Biochemist: The target is alpha-ribazole phosphatase from Flavobacteriaceae: MDIYIIRHTTPKIEKGICYGQTNLDLVENYIKEFETIRSQIPNDRIYNVISSPLKRCDLLAQEFDTEVTYDNRLKELNFGNWEMKPWNVIPSEEIDPWMKDFVNIKTPNGESYIQLASRVSDFFEELTLFKSKKDVIIVTHAGPIRSLLAKLLNIPLEKSFSIKIQYGEVFHLKKEESKLKIVSKINIS

The starting minibinder is: MREAERIIREEYGGEEAEEIIEVLEWIVLKAEGLELTEEAAEAHGAVYGILWGFENDAEDEEEYLDETIQVLFRYFRRHPEAYEILREEWRRLR

Here is the predicted structure of the unmutated complex.
Amino acid sequence: MDIYIIRHTTPKIEKGICYGQTNLDLVENYIKEFETIRSQIPNDRIYNVISSPLKRCDLLAQEFDTEVTYDNRLKELNFGNWEMKPWNVIPSEEIDPWMKDFVNIKTPNGESYIQLASRVSDFFEELTLFKSKKDVIIVTHAGPIRSLLAKLLNIPLEKSFSIKIQYGEVFHLKKEESKLKIVSKINIS
Amino acid sequence: MREAERIIREEYGGEEAEEIIEVLEWIVLKAEGLELTEEAAEAHGAVYGILWGFENDAEDEEEYLDETIQVLFRYFRRHPEAYEILREEWRRLR
């Protein structure tokens, strides 16, 4: 089973605004970015398409297939009360503890990075147990991809930002037996 | 980085402001690629959450540099011991 994992293309948002699960649109020209994505994925087969339900992923997933399976475990981090606030205005009593330990600390009414990593790990473990012979396309966000790649590369979550993931980037993995192998080159700085 | 520099220069004078600007730029742009002491690496960890939050994951950390330094300046003002650890490491490694 070949697995192609896609980070959604460029979202429509101003610089310096905190967001995660807020339902953002894509920039108007996302179809051009999608054409670049499509050229990286073999077109000689039929895929199971699985997506985050957030609009910026859903819009792209529907370009691959009219029948898309959605999974909430593929959503970006929930920043909770910080969503749609400028980072610079978040109160110090809230942001300071989080900056000291962003992996384990939840944002107010949100989730922690380790909680995101756990739900993403559960999804991929479940995926490796499927006996389907179809290849898979997954449309998701940077957080889920980074947490998965960090796990597969044995990089601590605290250092997972070193894994560079661009908008519209495609990662190729292969399921062999019950394990995932990275086929793509991974940009680590 | 116009707004971050303006804020720092308004609160500090002359050479001190320029050192703070240089140290904060180094923390964001250079420190990641260096072999930091465990203490300095822990202090540097505050940067990672903010870089994650901006979704600035490619080689475009400079795109959000002004916003990032504004957040870090406020944070290190409240945590001067962490700033001093990083300033000492910057001095050692530059």

Structural biologist: Every structure and outcome here is predicted, and none rests on a binding measurement.

Biochemist: Is the first step, G45V+A46M+L72Y, an upgrade or a downgrade for binding?

Structural biologist: A large predicted downgrade, so the start remains the reference, our best design so far. Binder Ala46 rests against target Met99, which binder Gly45 and Leu72 only graze. With all three enlarged, no reliable complex emerges. Crowding is plausible, but no single replacement can be blamed.

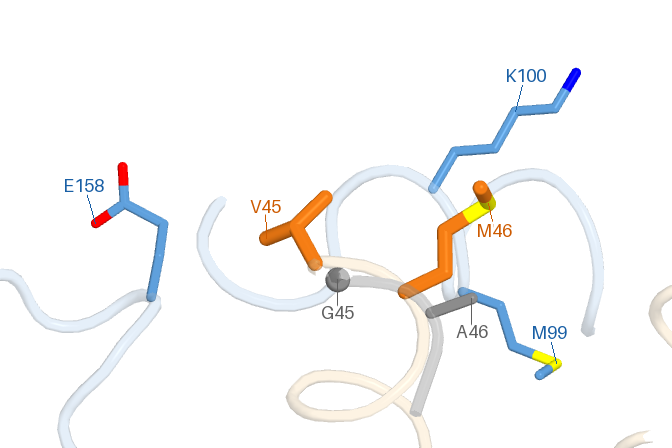
G45V+A46M overlaid on the earlier pose near target Met99, Lys100 and Glu158, with old side chains gray, new ones orange and target residues blue. The close-ups each come from a single predicted structure, whose polar contacts are dashed; the text counts only contacts that most of the models share.

Biochemist: With A46Q alone, is binding tightened or loosened?

Structural biologist: Greatly loosened, by the look of the prediction. Alanine's methyl group fits against target Met99, whereas the glutamine variant finds no convincing placement. The spot probably lacks room for a longer side chain.

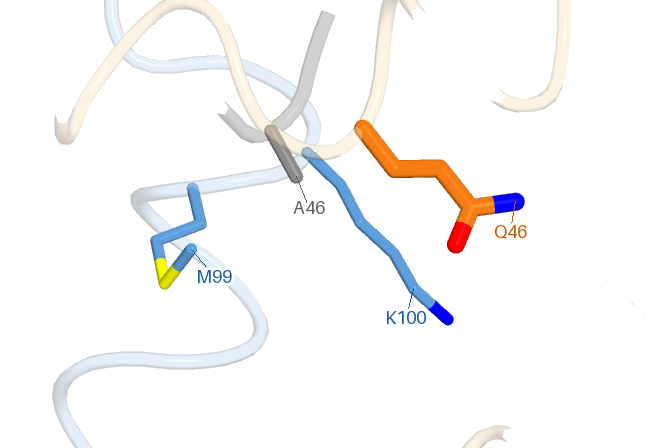
A46Q beside target Met99 and Lys100.

Biochemist: Would I50V+W52Q+F54L bind any differently from the reference?

Structural biologist: Yes, far more weakly in the prediction. Binder Ile50 touches target Trp87 and Met99, binder Phe54 meets target Gly16 and Trp87, and binder Trp52 nestles among target residues including Leu77, Tyr113 and Leu116. The variant has no dependable pose, perhaps because it gives up so much nonpolar surface at once.

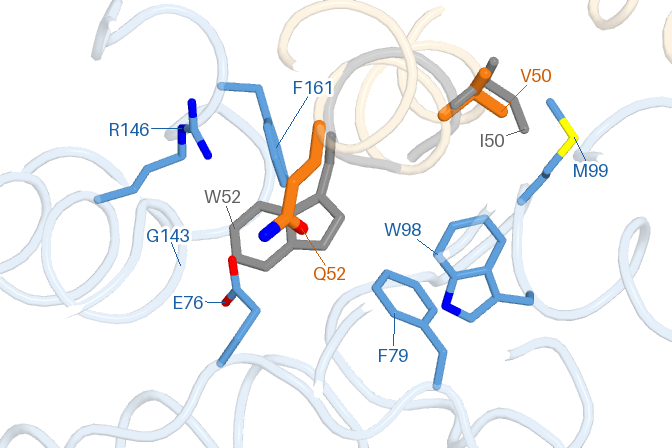
I50V+W52Q amid target Phe79, Trp98, Met99 and Arg146.

Biochemist: Say what V71L does to the interaction.

Structural biologist: It is predicted to loosen it. Binder Val71 lies against target Trp87, Asn88 and Met99. Leucine loses the Met99 contact and a backbone hydrogen bond to Asn88, while binder Ile50 parts from Trp87. Both side chains are hydrophobic, so valine's compact shape seems to matter.

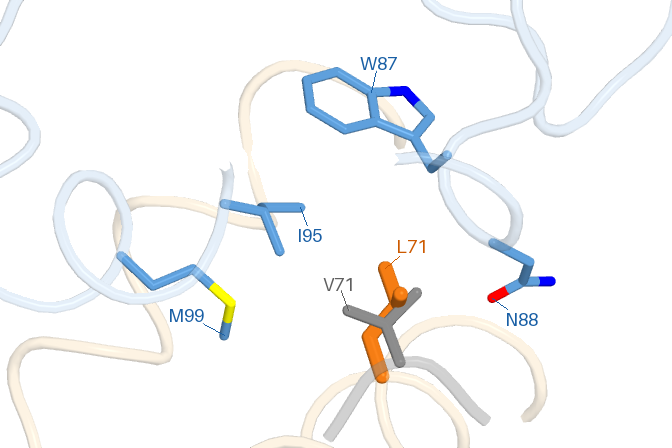
V71L with target Trp87, Asn88, Ile95 and Met99.

Biochemist: Is E61Y an upgrade or a downgrade?

Structural biologist: Neither; a sideways move in predicted binding, so the reference stays. Binder Glu61 forms a salt bridge with target Lys164, and tyrosine makes no lasting contact. That charge pair appears dispensable.

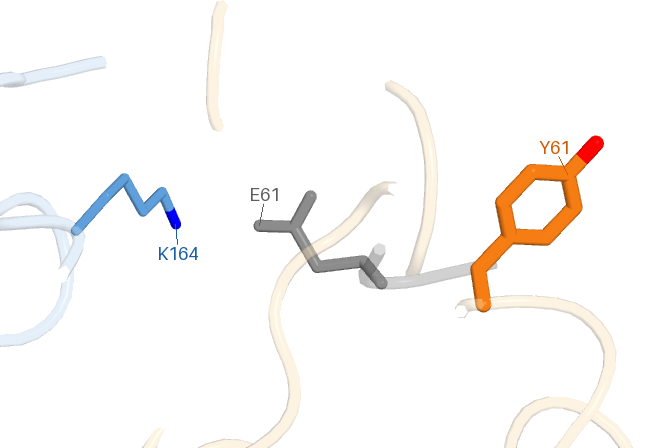
E61Y and target Lys164.

Biochemist: Does D57Q tighten or loosen binding?

Structural biologist: It tightens predicted binding greatly, and this becomes the reference. Binder Asp57, in helix 3, only skims target Ile165 and Gln166. Glutamine settles against target Tyr19 and Trp87, hydrogen-bonding to Trp87 and the Tyr19 backbone, while its own backbone bonds to target Tyr167. Its longer, neutral side chain can both donate and accept hydrogen bonds, which may explain the fit.

Further along the helix, some packing is lost, including binder Ala46 against target Met99. However, backbone-to-backbone hydrogen bonds now join Ala46 to target Lys100, and binder Tyr48 and Gly49 to Met99.

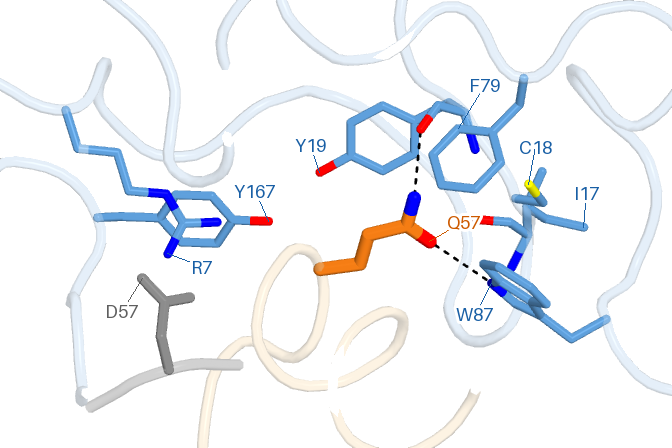
D57Q, with the old binder overlaid on the new pose, near target Tyr19, Trp87 and Tyr167.

Biochemist: Would E32P+E59F+E67T bind any differently?

Structural biologist: Yes, more strongly as modelled, and all three replacements enter the reference. Binder Glu59, in a loop, touches target Tyr167; phenylalanine keeps that and adds target Thr10, Pro11, Ile13 and Lys15. Binder Thr67 retains glutamate's contact with target Gly16 and adds Trp87, while binder Pro32 meets target Phe161 as its predecessor does. A ring covering nonpolar surface is an attractive explanation, but this step doesn't isolate it.

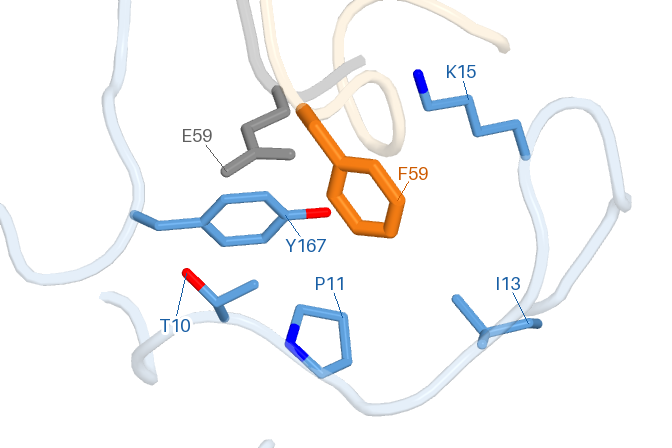
E59F with target Thr10, Pro11, Ile13, Lys15 and Tyr167.

Biochemist: What does I50T do to the interaction?

Structural biologist: It loosens the computed interaction. Binder Ile50 spans target Trp87 and Met99, but threonine reaches only Met99. Being shorter and more polar, it probably suits this hydrophobic patch less well, so isoleucine stays.

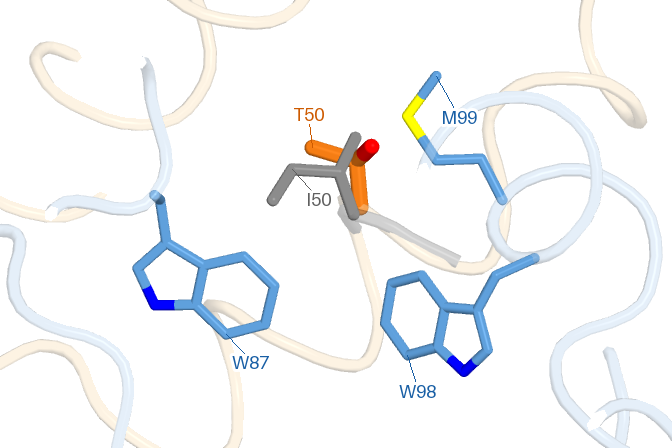
I50T beside target Trp87, Trp98 and Met99.

Biochemist: Is R74E an upgrade or a downgrade?

Structural biologist: Neither, according to the prediction, and it isn't kept. Binder Arg74 donates a hydrogen bond to the backbone of target Asn88, while glutamate has no stable partner. Contacts shift elsewhere, and a new bond from binder Asn56 to target Glu76 may help offset the loss.

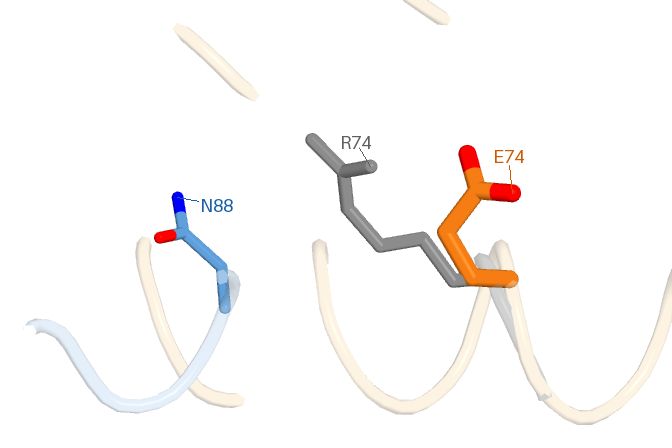
R74E and target Asn88.

Biochemist: With V71K, is binding tightened or loosened?

Structural biologist: Sharply loosened, as modelled. Valine sits against target Trp87, Asn88 and Met99, and with lysine no credible complex forms. A long, charged side chain is presumably hard to bury where even leucine fares worse than valine.

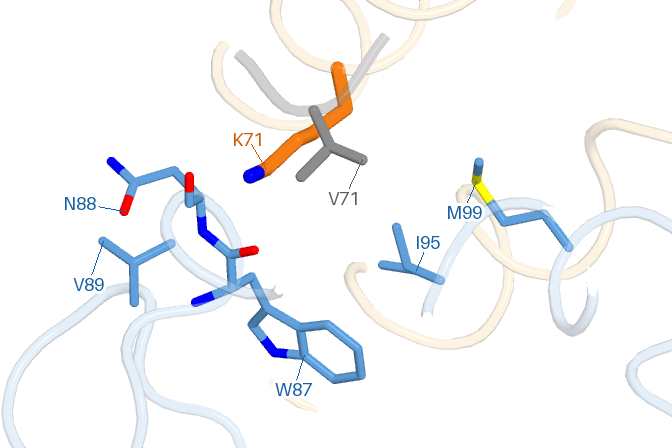
V71K among target Trp87, Asn88, Ile95 and Met99.

Biochemist: Would F54V bind any differently from the reference?

Structural biologist: Yes, it is expected to bind more strongly, and it is carried forward. In the reference, binder Phe54 touches target Gly16 and Trp87. Valine keeps only Trp87, but binder Asn56 gains a hydrogen bond to target Glu76, and binder Gln57 reaches target Cys18. The smaller side chain may let its neighbours settle closer.

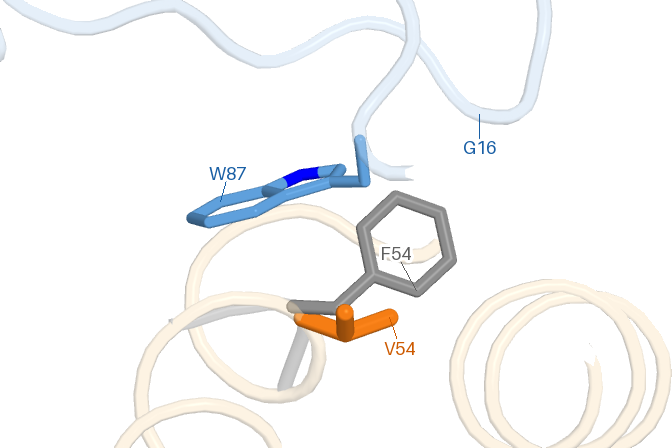
F54V beside target Gly16 and Trp87.

Biochemist: Say what Y48R+G49R+R78E does to the interaction.

Structural biologist: It severely loosens the predicted interaction, leaving no trustworthy pose. In the reference, binder Tyr48 lies against target Phe102, Glu158, Lys159 and Phe161. Binder Gly49 bonds backbone to backbone with target Met99, and binder Arg78 pairs with target Asp96. Arginine in place of glycine could block that close approach, though losing the ring or reversing the charge could also contribute.

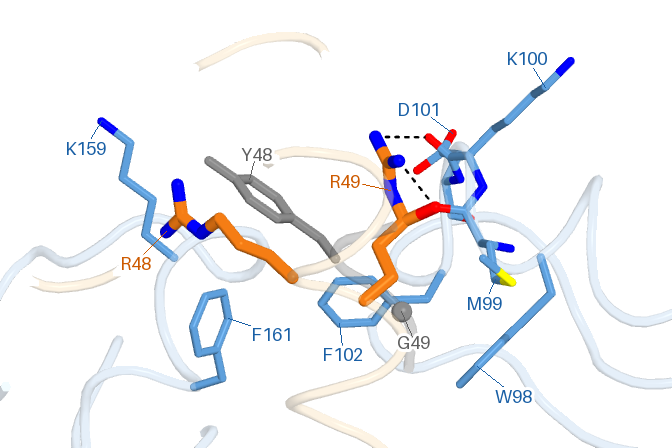
Y48R+G49R near target Met99, Phe102, Lys159 and Phe161.

Biochemist: Is L51Y an upgrade or a downgrade?

Structural biologist: Neither; predicted binding is about level, and leucine stays. Either side chain touches target Phe161, so the ring finds no new partner. Binder Tyr48 and Trp52 shed some packing, at no evident cost.

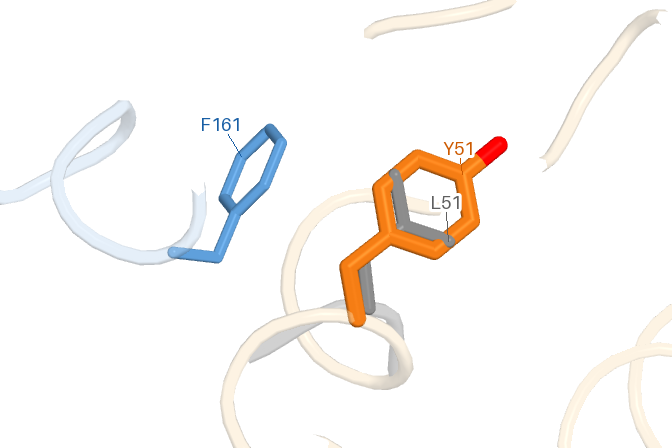
L51Y and target Phe161.

Biochemist: With H44L+E55S+N56S, is binding tightened or loosened?

Structural biologist: Seemingly neither in the prediction, so the reference stands. Binder position 44 has no persistent contact either way. Binder Ser55 trades glutamate's salt bridge with target Lys164 for a hydrogen bond to target Arg146. Binder Ser56 keeps asparagine's bonds to target Arg7 and Arg146 but loses Glu76 and Ala142. These changes may roughly cancel.

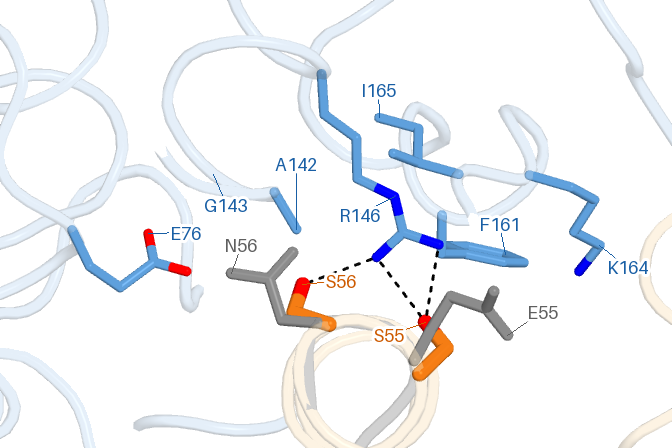
E55S+N56S with target Glu76, Ala142, Arg146 and Lys164.

Biochemist: Would R78Y bind any differently?

Structural biologist: No, essentially no differently as computed, and it isn't adopted. Binder Arg78 touches target Ser92 and forms a salt bridge with target Asp96, whereas tyrosine merely brushes Ser92. This charge pair also looks dispensable.

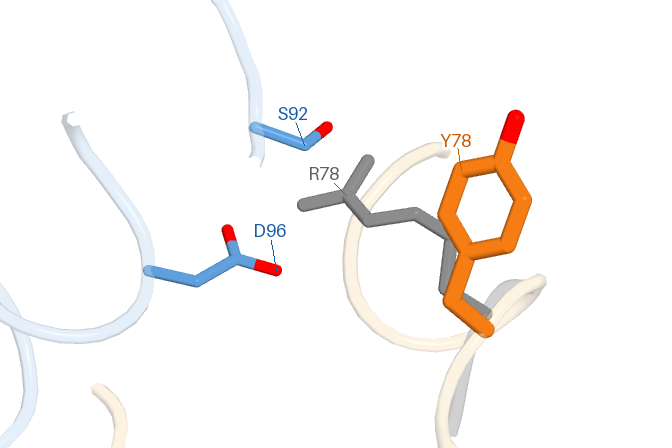
R78Y near target Ser92 and Asp96.

Biochemist: Which design is best overall?

Structural biologist: The one carrying E32P+F54V+D57Q+E59F+E67T, predicted to bind far better than the start, with a confidently modelled interface: MREAERIIREEYGGEEAEEIIEVLEWIVLKAPGLELTEEAAEAHGAVYGILWGVENQAFDEEEYLDTTIQVLFRYFRRHPEAYEILREEWRRLR

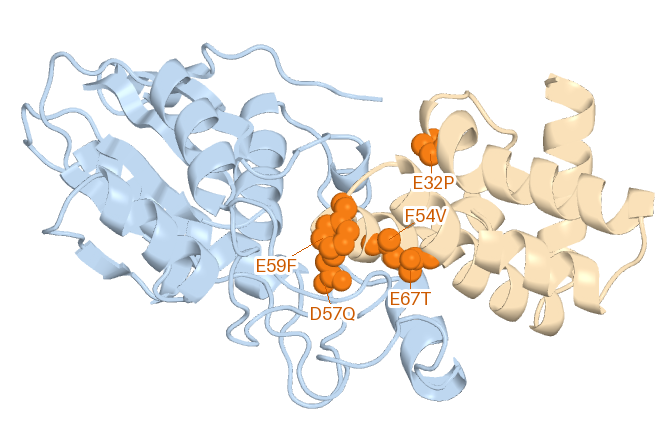
The whole final complex, with the target pale blue, the binder pale orange and side chains that differ from the start as orange spheres.

Biochemist: What does this target want from a binder?

Structural biologist: The predictions favor an interface built on binder helix 3, supported by helix 4. The clearest preference is glutamine at 57, hydrogen-bonding to target Tyr19 and Trp87. Around target Trp87 and Met99, they favor branched hydrophobic side chains: binder Ile50, Val54 and Val71. Small binder residues, Ala46 and Gly49, sit where the backbones meet, and aromatic Tyr48, Trp52 and Phe59 cover broad target patches. The evidence for those rings and Gly49 comes only from combined replacements.

They argue against a long side chain at binder position 46, threonine at 50, and leucine or lysine at 71. Individual salt bridges can go with little predicted cost, so close nonpolar fit and well-placed hydrogen bonds appear to matter more.